Researcher: What surface does this nanobody cover on its target, the DUF3892 domain-containing protein from Oenococcus?

Modeller: It covers a patch of strands rich in aromatic side chains, along with the neighbouring loops. All structures and binding effects here come from computer modelling, and none is measured.

Researcher: The target sequence is: MSKWADYLIYAVHYADEPYRKHIAEVHAHKDSGEKVDAEVYSFSKDKVVHDIENANPKITFCTIYHRDGKWYQGEQVIVEMINWEQFIKTERDGTKTDNLGNLPTY

The starting nanobody is: QVQLQESGGGLVQPGGSLRLSCAASGFTISTAIMSWVRQAPGEGREWVSSIVPGKTVRYYADSVKGRFTIARDNVKNTLYLLMDSLKSDDTAVYYCARETIYNEYSSWGQGTQVTVSS

Structure prediction before any mutation:
């Protein structure tokens, strides 16, 4: 099967419970293109932003979600800048929020 | 060699509790996605619960949410399924499984029988 992204984000840690507008950290699996590494990689929000915007070679992230014992590909993670702040999202919506969809929290 | 050995099954009345254990060898259980899967007589295998590496992200089938708890003990390298409020529909052989590739179970235990009857 084709690679979905370099890192597959499956859970988020919000900085601002219960509001859930700002992500502090995410958990991801690495996909090397041949096998998914079940080891957990932890990224701060700032690290995700840096990797998407500045890494050479480019580093890609997508969400994955779990349903009924199976994993499914989610959406590509992008960075949106609003009023000098950067947010991680699965679609541009003009809001000052991080939003990776409905992922498990930790 | 990767090995998984389940234990703790038995006969229990409805409303009762059991704790299943899965002793793992040949790998470090905290680095893998670990699952419980059950098979009732004459049926296919049904996913029950999974625990992922890292902080405490756990998944449950709708049929067991609120009644079952998946846990792992990294010192003993052992996976657990704590089952409460058991129902006759929970009667099955319960397997411990390791997932190392997208949606593929790479290793299975031999199973432990859970029977819930009055």
């Amino acid at each position: 099967m084709s690679k979905w992204a370099d890192y597959l984000i499956y859970a988020v840690h919000y900085a601002d419970e219960p509001y859930r507008k700002h992500i502090a950290e995410v958990h991801a699996h690495k996909d090397s293109g041949e096998k998914v590494d079940a080891e957990v990689y932890s990224f701060s929000k700032d690290k995700v932003v840096h990797d998407i915007e500045n890494a050479n070679p480019k580093i890609t992230f997508c969400t994955i979600y779990h349903r009924d014992g199976k994993w499914y590909q989610g959406e590509q993670v992008i960075v949106e800048m609003i009023n000098w702040e950067q947010f991680i999202k699965t679609e541009r919506d003009g809001t000052k929020t991080d939003n990776l969809g409905n992922l498990p929290t930790y | 060699q990767v090995q998984l050995q389940e234990s703790g099954g038995g006969l229990v009345q409805p409303g009762g509790s059991l704790r299943l254990s899965c002793a793992a060898s040949g790998f470090t259980i905290s680095t893998a996605i670990m699952s419980w899967v059950r098979q009732a007589p004459g049926e296919g295998r049904e996913w029950v619960s999974s625990i992922v590496p890292g902080k405490t992200v756990r998944y449950y089938a709708d049929s067991v949410k609120g009644r079952f708890t998946i846990a792992r003990d990294n010192v003993k390298n052992t996976l657990y399924l704590l089952m409460d409020s058991l129902k006759s529909d929970d009667t099955a052989v319960y397997y411990c499984a390791r997932e190392t590739i997208y949606n593929e179970y790479s290793s299975w235990g031999q199973g432990t029988q859970v029977t819930v009857s009055s």

Each mutant is compared with the parent, meaning the best nanobody so far. What does Tyr59Phe + Tyr102Phe do?

Modeller: The pair is predicted to be neutral, so the parent stays. In CDR2, Phe59 keeps the tyrosine's contacts with target His66, Trp71 and Pro104. In CDR3, Phe102 still touches target Leu8 and Val36, trading Trp4 for His29, Ile64 and Trp71. Neither hydroxyl seems essential here.

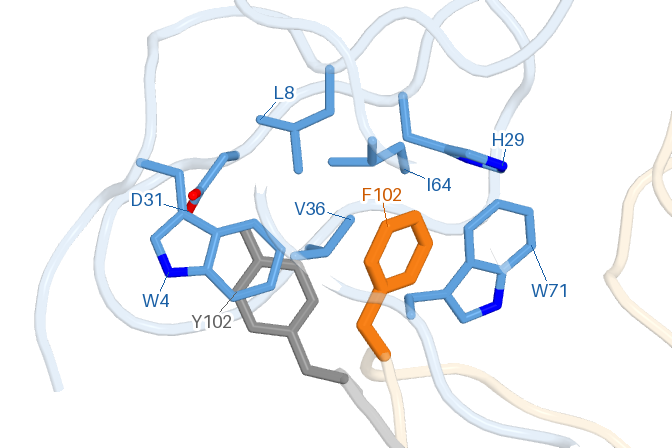
Tyr102Phe near target Trp4, Leu8, Val36 and Trp71, with the old side chain gray, the new one orange and target residues blue. Throughout, dashed lines are the polar contacts of just the one model drawn; a bond that most other predictions lack is treated as absent in the text.

Researcher: And Tyr59Leu?

Modeller: It ranks about level and is not kept. Leucine retains target His66 and Trp71 but loses Pro104, suggesting that a smaller hydrophobic side chain can do the ring's job.

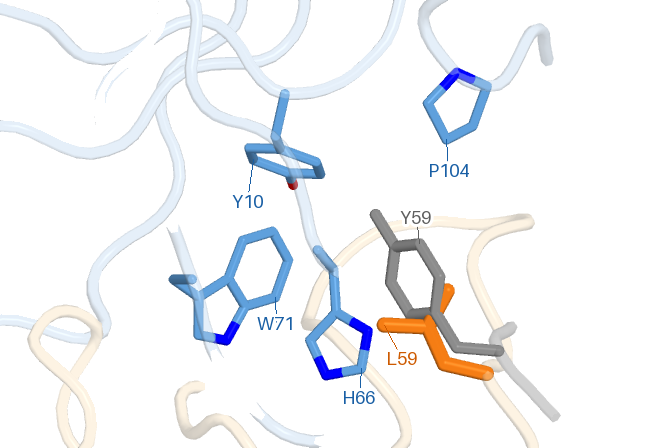
Tyr59Leu with target His66, Trp71 and Pro104.

Researcher: What about Val52Ile, in CDR2?

Modeller: Affinity is expected to stay much the same, and valine remains. Both side chains rest against target Tyr10 and Trp71, so the extra carbon finds no new partner.

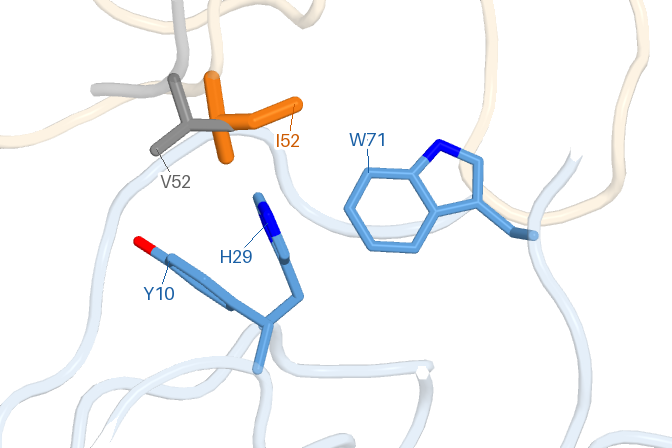
Val52Ile with target Tyr10 and Trp71.

Researcher: How does Gly54Gln fare in the same loop?

Modeller: It is computed to be neutral and is left behind. Glycine only grazes target His27 and Val40, while glutamine lies against His27. Contacts elsewhere change both ways: binder Glu99 gains a hydrogen bond to target Trp71, for example, while binder Lys55 leaves target His27 and Tyr106.

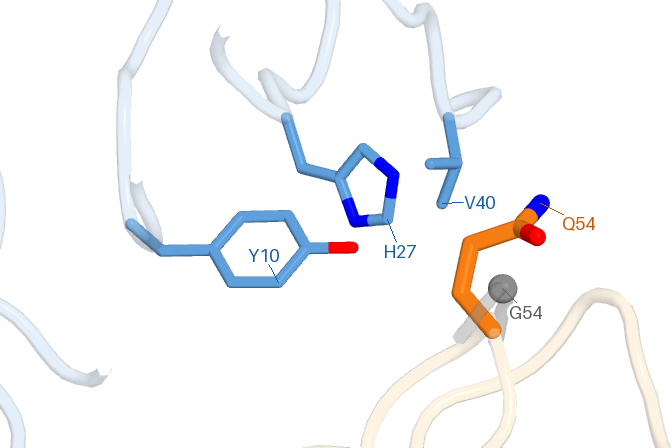
Gly54Gln with target His27 and Val40.

Researcher: What happens with Tyr59Arg?

Modeller: This mutant is a poorer predicted binder and is dropped. Tyrosine sits against target His66, Trp71 and Pro104, but the mutant cannot be placed reliably, so its contacts are unknown. Since phenylalanine and leucine are tolerated, a charge may be ill suited to this site.

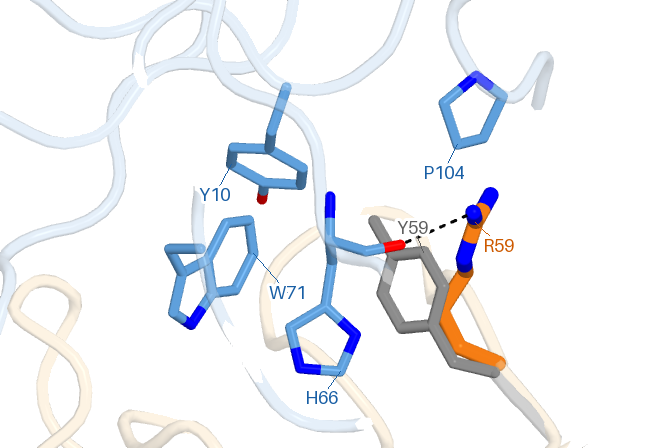
Tyr59Arg with target His66, Trp71 and Pro104.

Researcher: And Pro53Phe, also in CDR2?

Modeller: The ranking hardly moves, so proline stays. Phenylalanine preserves the backbone hydrogen bond to target Tyr10 and the contacts with His29 and Val40, and also reaches Ala38 and Glu39. Touching more of the target brings no evident reward.

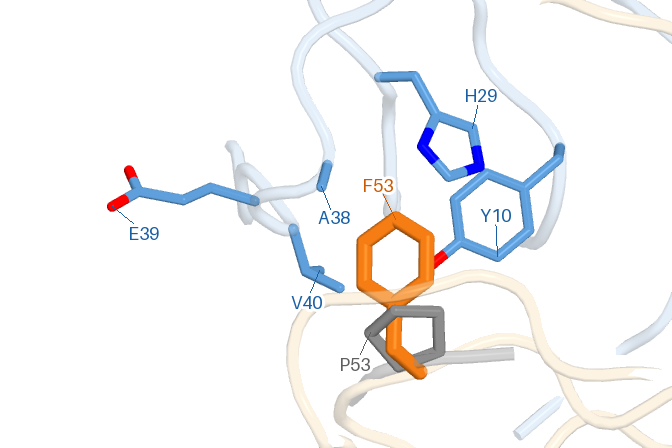
Pro53Phe with target Tyr10, His29, Ala38, Glu39 and Val40.

Researcher: What does Gly54Leu + Tyr102Trp do?

Modeller: It ranks better and becomes the parent. Leu54 settles against target His27 and Val40, which glycine scarcely reaches. Trp102 contacts target Lys35 and Ala38, where tyrosine meets Trp4, Leu8 and Val36. The nanobody shifts, and its Arg98 forms a salt bridge with target Asp37, although its Asp62 approaches the like-charged target Asp68. Fuller packing and the bridge may explain the gain, but neither mutation can be credited alone.

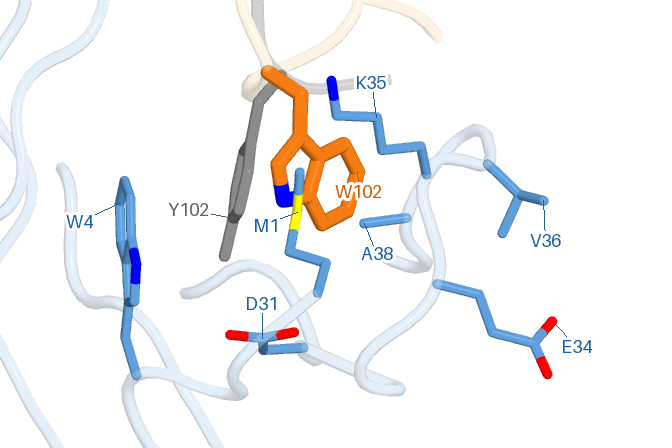
Tyr102Trp with target Trp4, Lys35, Val36 and Ala38.

Researcher: How about Tyr59Arg + Arg98Leu?

Modeller: That pair is predicted to be strongly deleterious and is discarded. No dependable binding arrangement emerges. Leucine cannot preserve the salt bridge from CDR3 to target Asp37, and arginine again replaces the ring beside target His66, Trp71 and Pro104. Tyr59Arg is unfavorable alone in the earlier parent, so the share due to Arg98Leu is unclear.

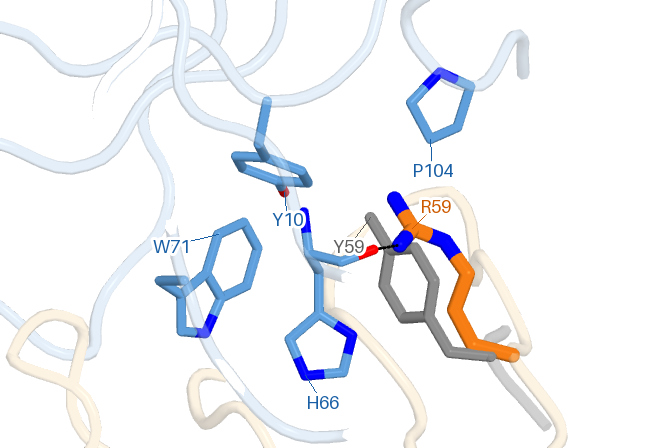
Tyr59Arg with target Tyr10, His66, Trp71 and Pro104.

Researcher: What about Val52Asp?

Modeller: It is expected to enhance affinity greatly and is carried forward. Valine touches target Tyr10 and Trp71; aspartate gives up Trp71 but stays against Tyr10 and hydrogen bonds to it. Meanwhile, binder Pro53 loses its backbone bond to that tyrosine, and binder Thr56 takes over from Lys55 at target His27 and Tyr106, hydrogen bonding to His27. A carboxylate is a good acceptor for a tyrosine hydroxyl, so this rearranged polar network plausibly accounts for the gain.

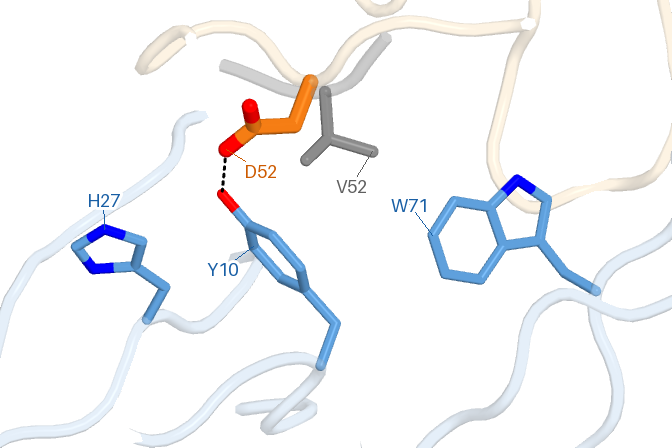
Val52Asp with target Tyr10, His27 and Trp71.

Researcher: And Trp102Tyr, restoring the starting residue?

Modeller: It is predicted to be neutral, and tryptophan stays. Tryptophan lies along target Asp31, Glu34 and Lys35, hydrogen bonding to the Glu34 backbone. Tyrosine occupies the same loop, bonding instead to target Asp31 and the Gly33 backbone. Either ring seems adequate, which hints that Leu54 matters more in the earlier pair, although the background differs.

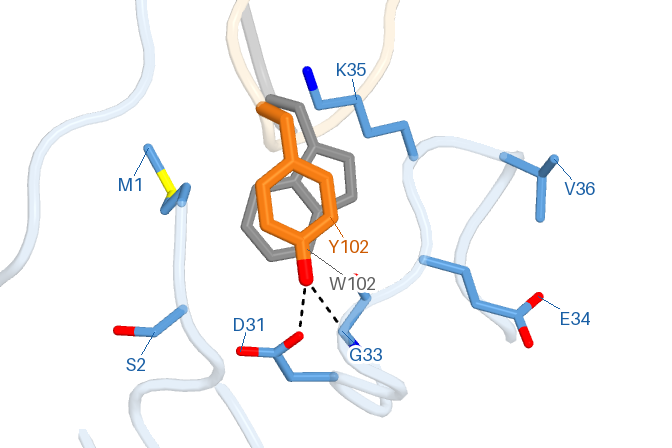
Trp102Tyr with target Asp31, Gly33, Glu34 and Lys35.

Researcher: How does Lys55Gly fare, in CDR2?

Modeller: This mutant is a better predicted binder and becomes the parent. Neither residue has a lasting target contact, and binder Thr56 even loses its packing against target His27 while keeping the hydrogen bond. The contacts do not explain the gain; perhaps glycine eases the loop's backbone geometry.

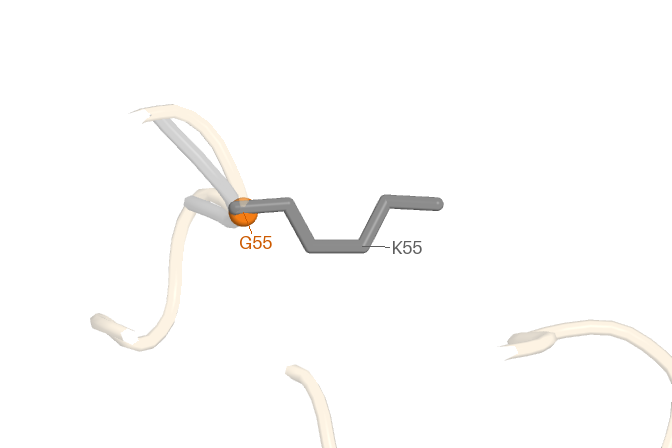
Lys55Gly, with no target residue close enough to be drawn.

Researcher: What does Thr56Ser do next door?

Modeller: It ranks about the same, so threonine remains. Both hydrogen bond to target His27 and touch Tyr106, suggesting that threonine's methyl group is dispensable.

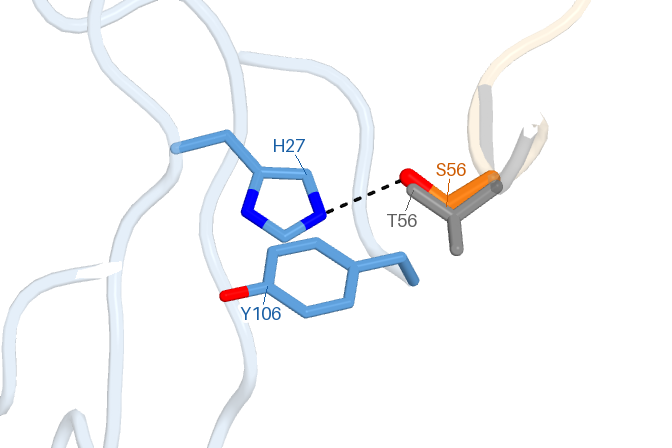
Thr56Ser with target His27 and Tyr106.

Researcher: And Leu54Val + Glu99Leu?

Modeller: The combination is computed to be unfavorable and is not kept. The shorter Val54 holds target Val40 but no longer reaches His27. In CDR3, Glu99 hydrogen bonds to target His66 and Trp71, whereas leucine merely brushes that area. Binder Glu104 also loses its salt bridge to target Lys35. Reduced packing, lost polar contacts or both could be responsible.

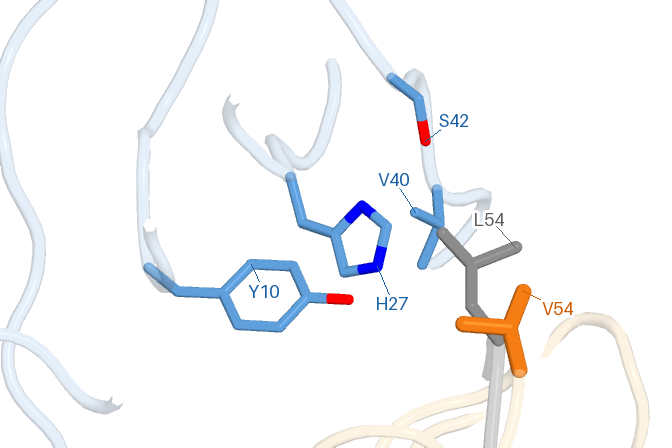
Leu54Val with target His27 and Val40.

Researcher: What happens with Thr56Ile + Ile101Phe?

Modeller: It is expected to reduce affinity sharply, so the parent stands. Ile56 touches target His27 and Tyr106 but lacks the hydroxyl that bonds to His27. In CDR3, Ile101 nestles against target His29, Ile64 and Trp71, while phenylalanine ends up at target Lys35. The nanobody moves, breaking the links from its Arg98 and Glu99 to target Asp37 and His66, respectively. The ring may fit isoleucine's site poorly, but the two mutations' effects cannot be separated.

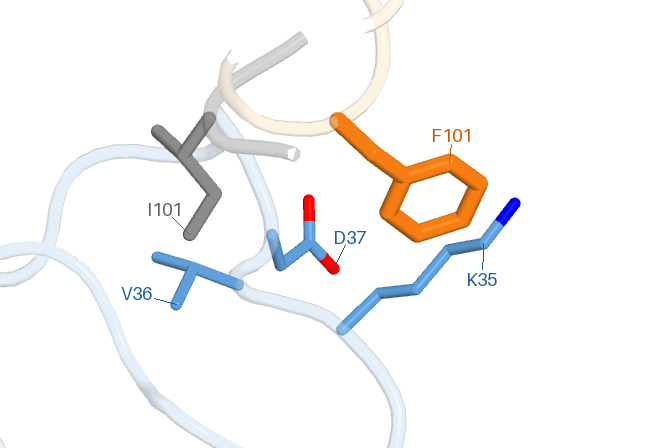
Ile101Phe with target Lys35, Val36 and Asp37, the old binder laid onto the new pose.

Researcher: How about Arg58Lys + Trp102Tyr?

Modeller: Predicted binding is essentially unchanged, and neither mutation is adopted. Position 58, in CDR2, makes no persistent target contact with either side chain. Tyr102 again exchanges tryptophan's hydrogen bond to the target Glu34 backbone for bonds to Asp31 and the Gly33 backbone, apparently an even trade.

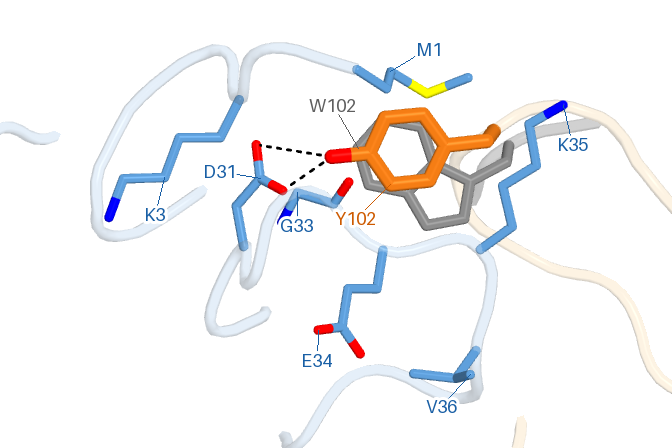
Trp102Tyr with target Met1, Asp31, Gly33, Glu34 and Lys35.

Researcher: What does Asp52Leu + Arg98Ser do?

Modeller: It ranks far worse and is dropped. Leu52 touches target Tyr10 and Trp71 without aspartate's hydrogen bond, and Ser98 loses hold of target Asp37. The nanobody repositions, gaining some contacts elsewhere but pulling its Thr56 off target His27 and Tyr106. This fits the idea that the two charged residues anchor the pose, without showing how much each contributes.

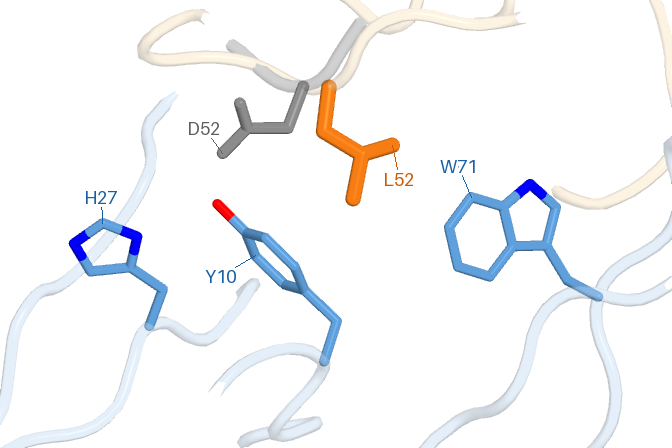
Asp52Leu with target Tyr10, His27 and Trp71.

Researcher: And Val57Ile, in CDR2?

Modeller: It is predicted to be neutral, so valine stays. Isoleucine keeps target Pro104 and trades Tyr10 for Ala11 and Tyr106. Binder Thr56 and Tyr59 lose target Tyr106 and Pro104, respectively, so the packing seems merely redistributed.

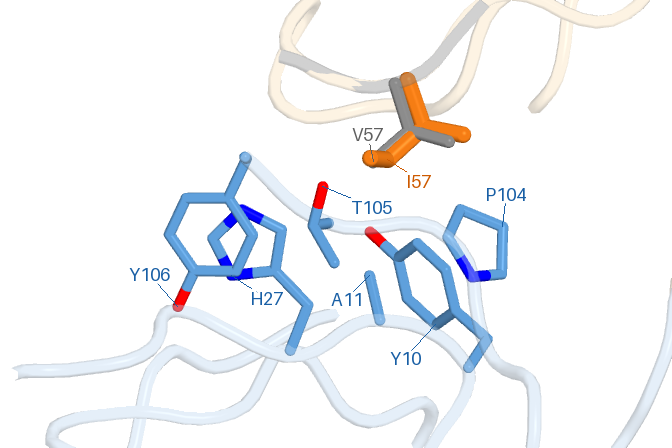
Val57Ile with target Tyr10, Ala11, Pro104 and Tyr106.

Researcher: Which design is best overall?

Modeller: The one carrying Val52Asp + Gly54Leu + Lys55Gly + Tyr102Trp. It is a far better predicted binder than the start, and its interface is modelled with confidence.

Its sequence is: QVQLQESGGGLVQPGGSLRLSCAASGFTISTAIMSWVRQAPGEGREWVSSIDPLGTVRYYADSVKGRFTIARDNVKNTLYLLMDSLKSDDTAVYYCARETIWNEYSSWGQGTQVTVSS

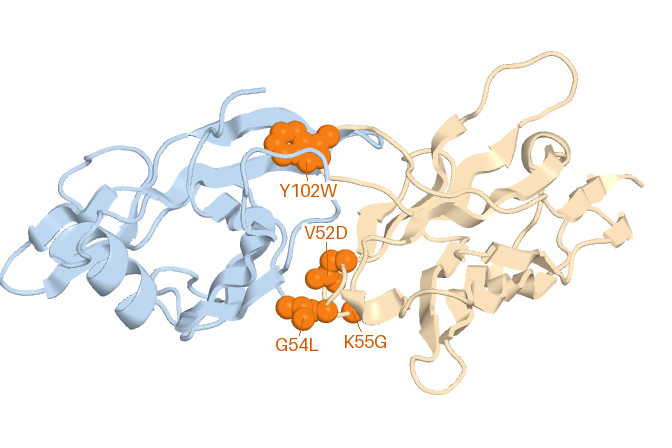
The final complex, with the target pale blue, the binder pale orange and side chains that differ from the start as orange spheres.

Researcher: What does this target want from a binder?

Modeller: In CDR2, the predictions most clearly favor Asp52 as a hydrogen bond partner for target Tyr10. They also favor glycine at 55 and, less directly, a side chain like Leu54 that spans target His27 and Val40, plus a small hydroxyl residue at 56 for target His27. Binder position 59 suits an aromatic or leucine side chain beside target His66.

In CDR3, they favor keeping Arg98 paired with target Asp37, Glu99 bonded to target His66 and Trp71, and Ile101 against target His29, Ile64 and Trp71, though that evidence comes from double mutants. Binder position 102 accepts tryptophan or tyrosine along the target loop around Glu34.

The predictions argue against arginine at binder position 59 and against replacing the polar anchors with hydrophobic residues. Extra bulk at 53 or 57 offers no computed advantage, so matching each site's chemistry appears more useful than simply adding contacts.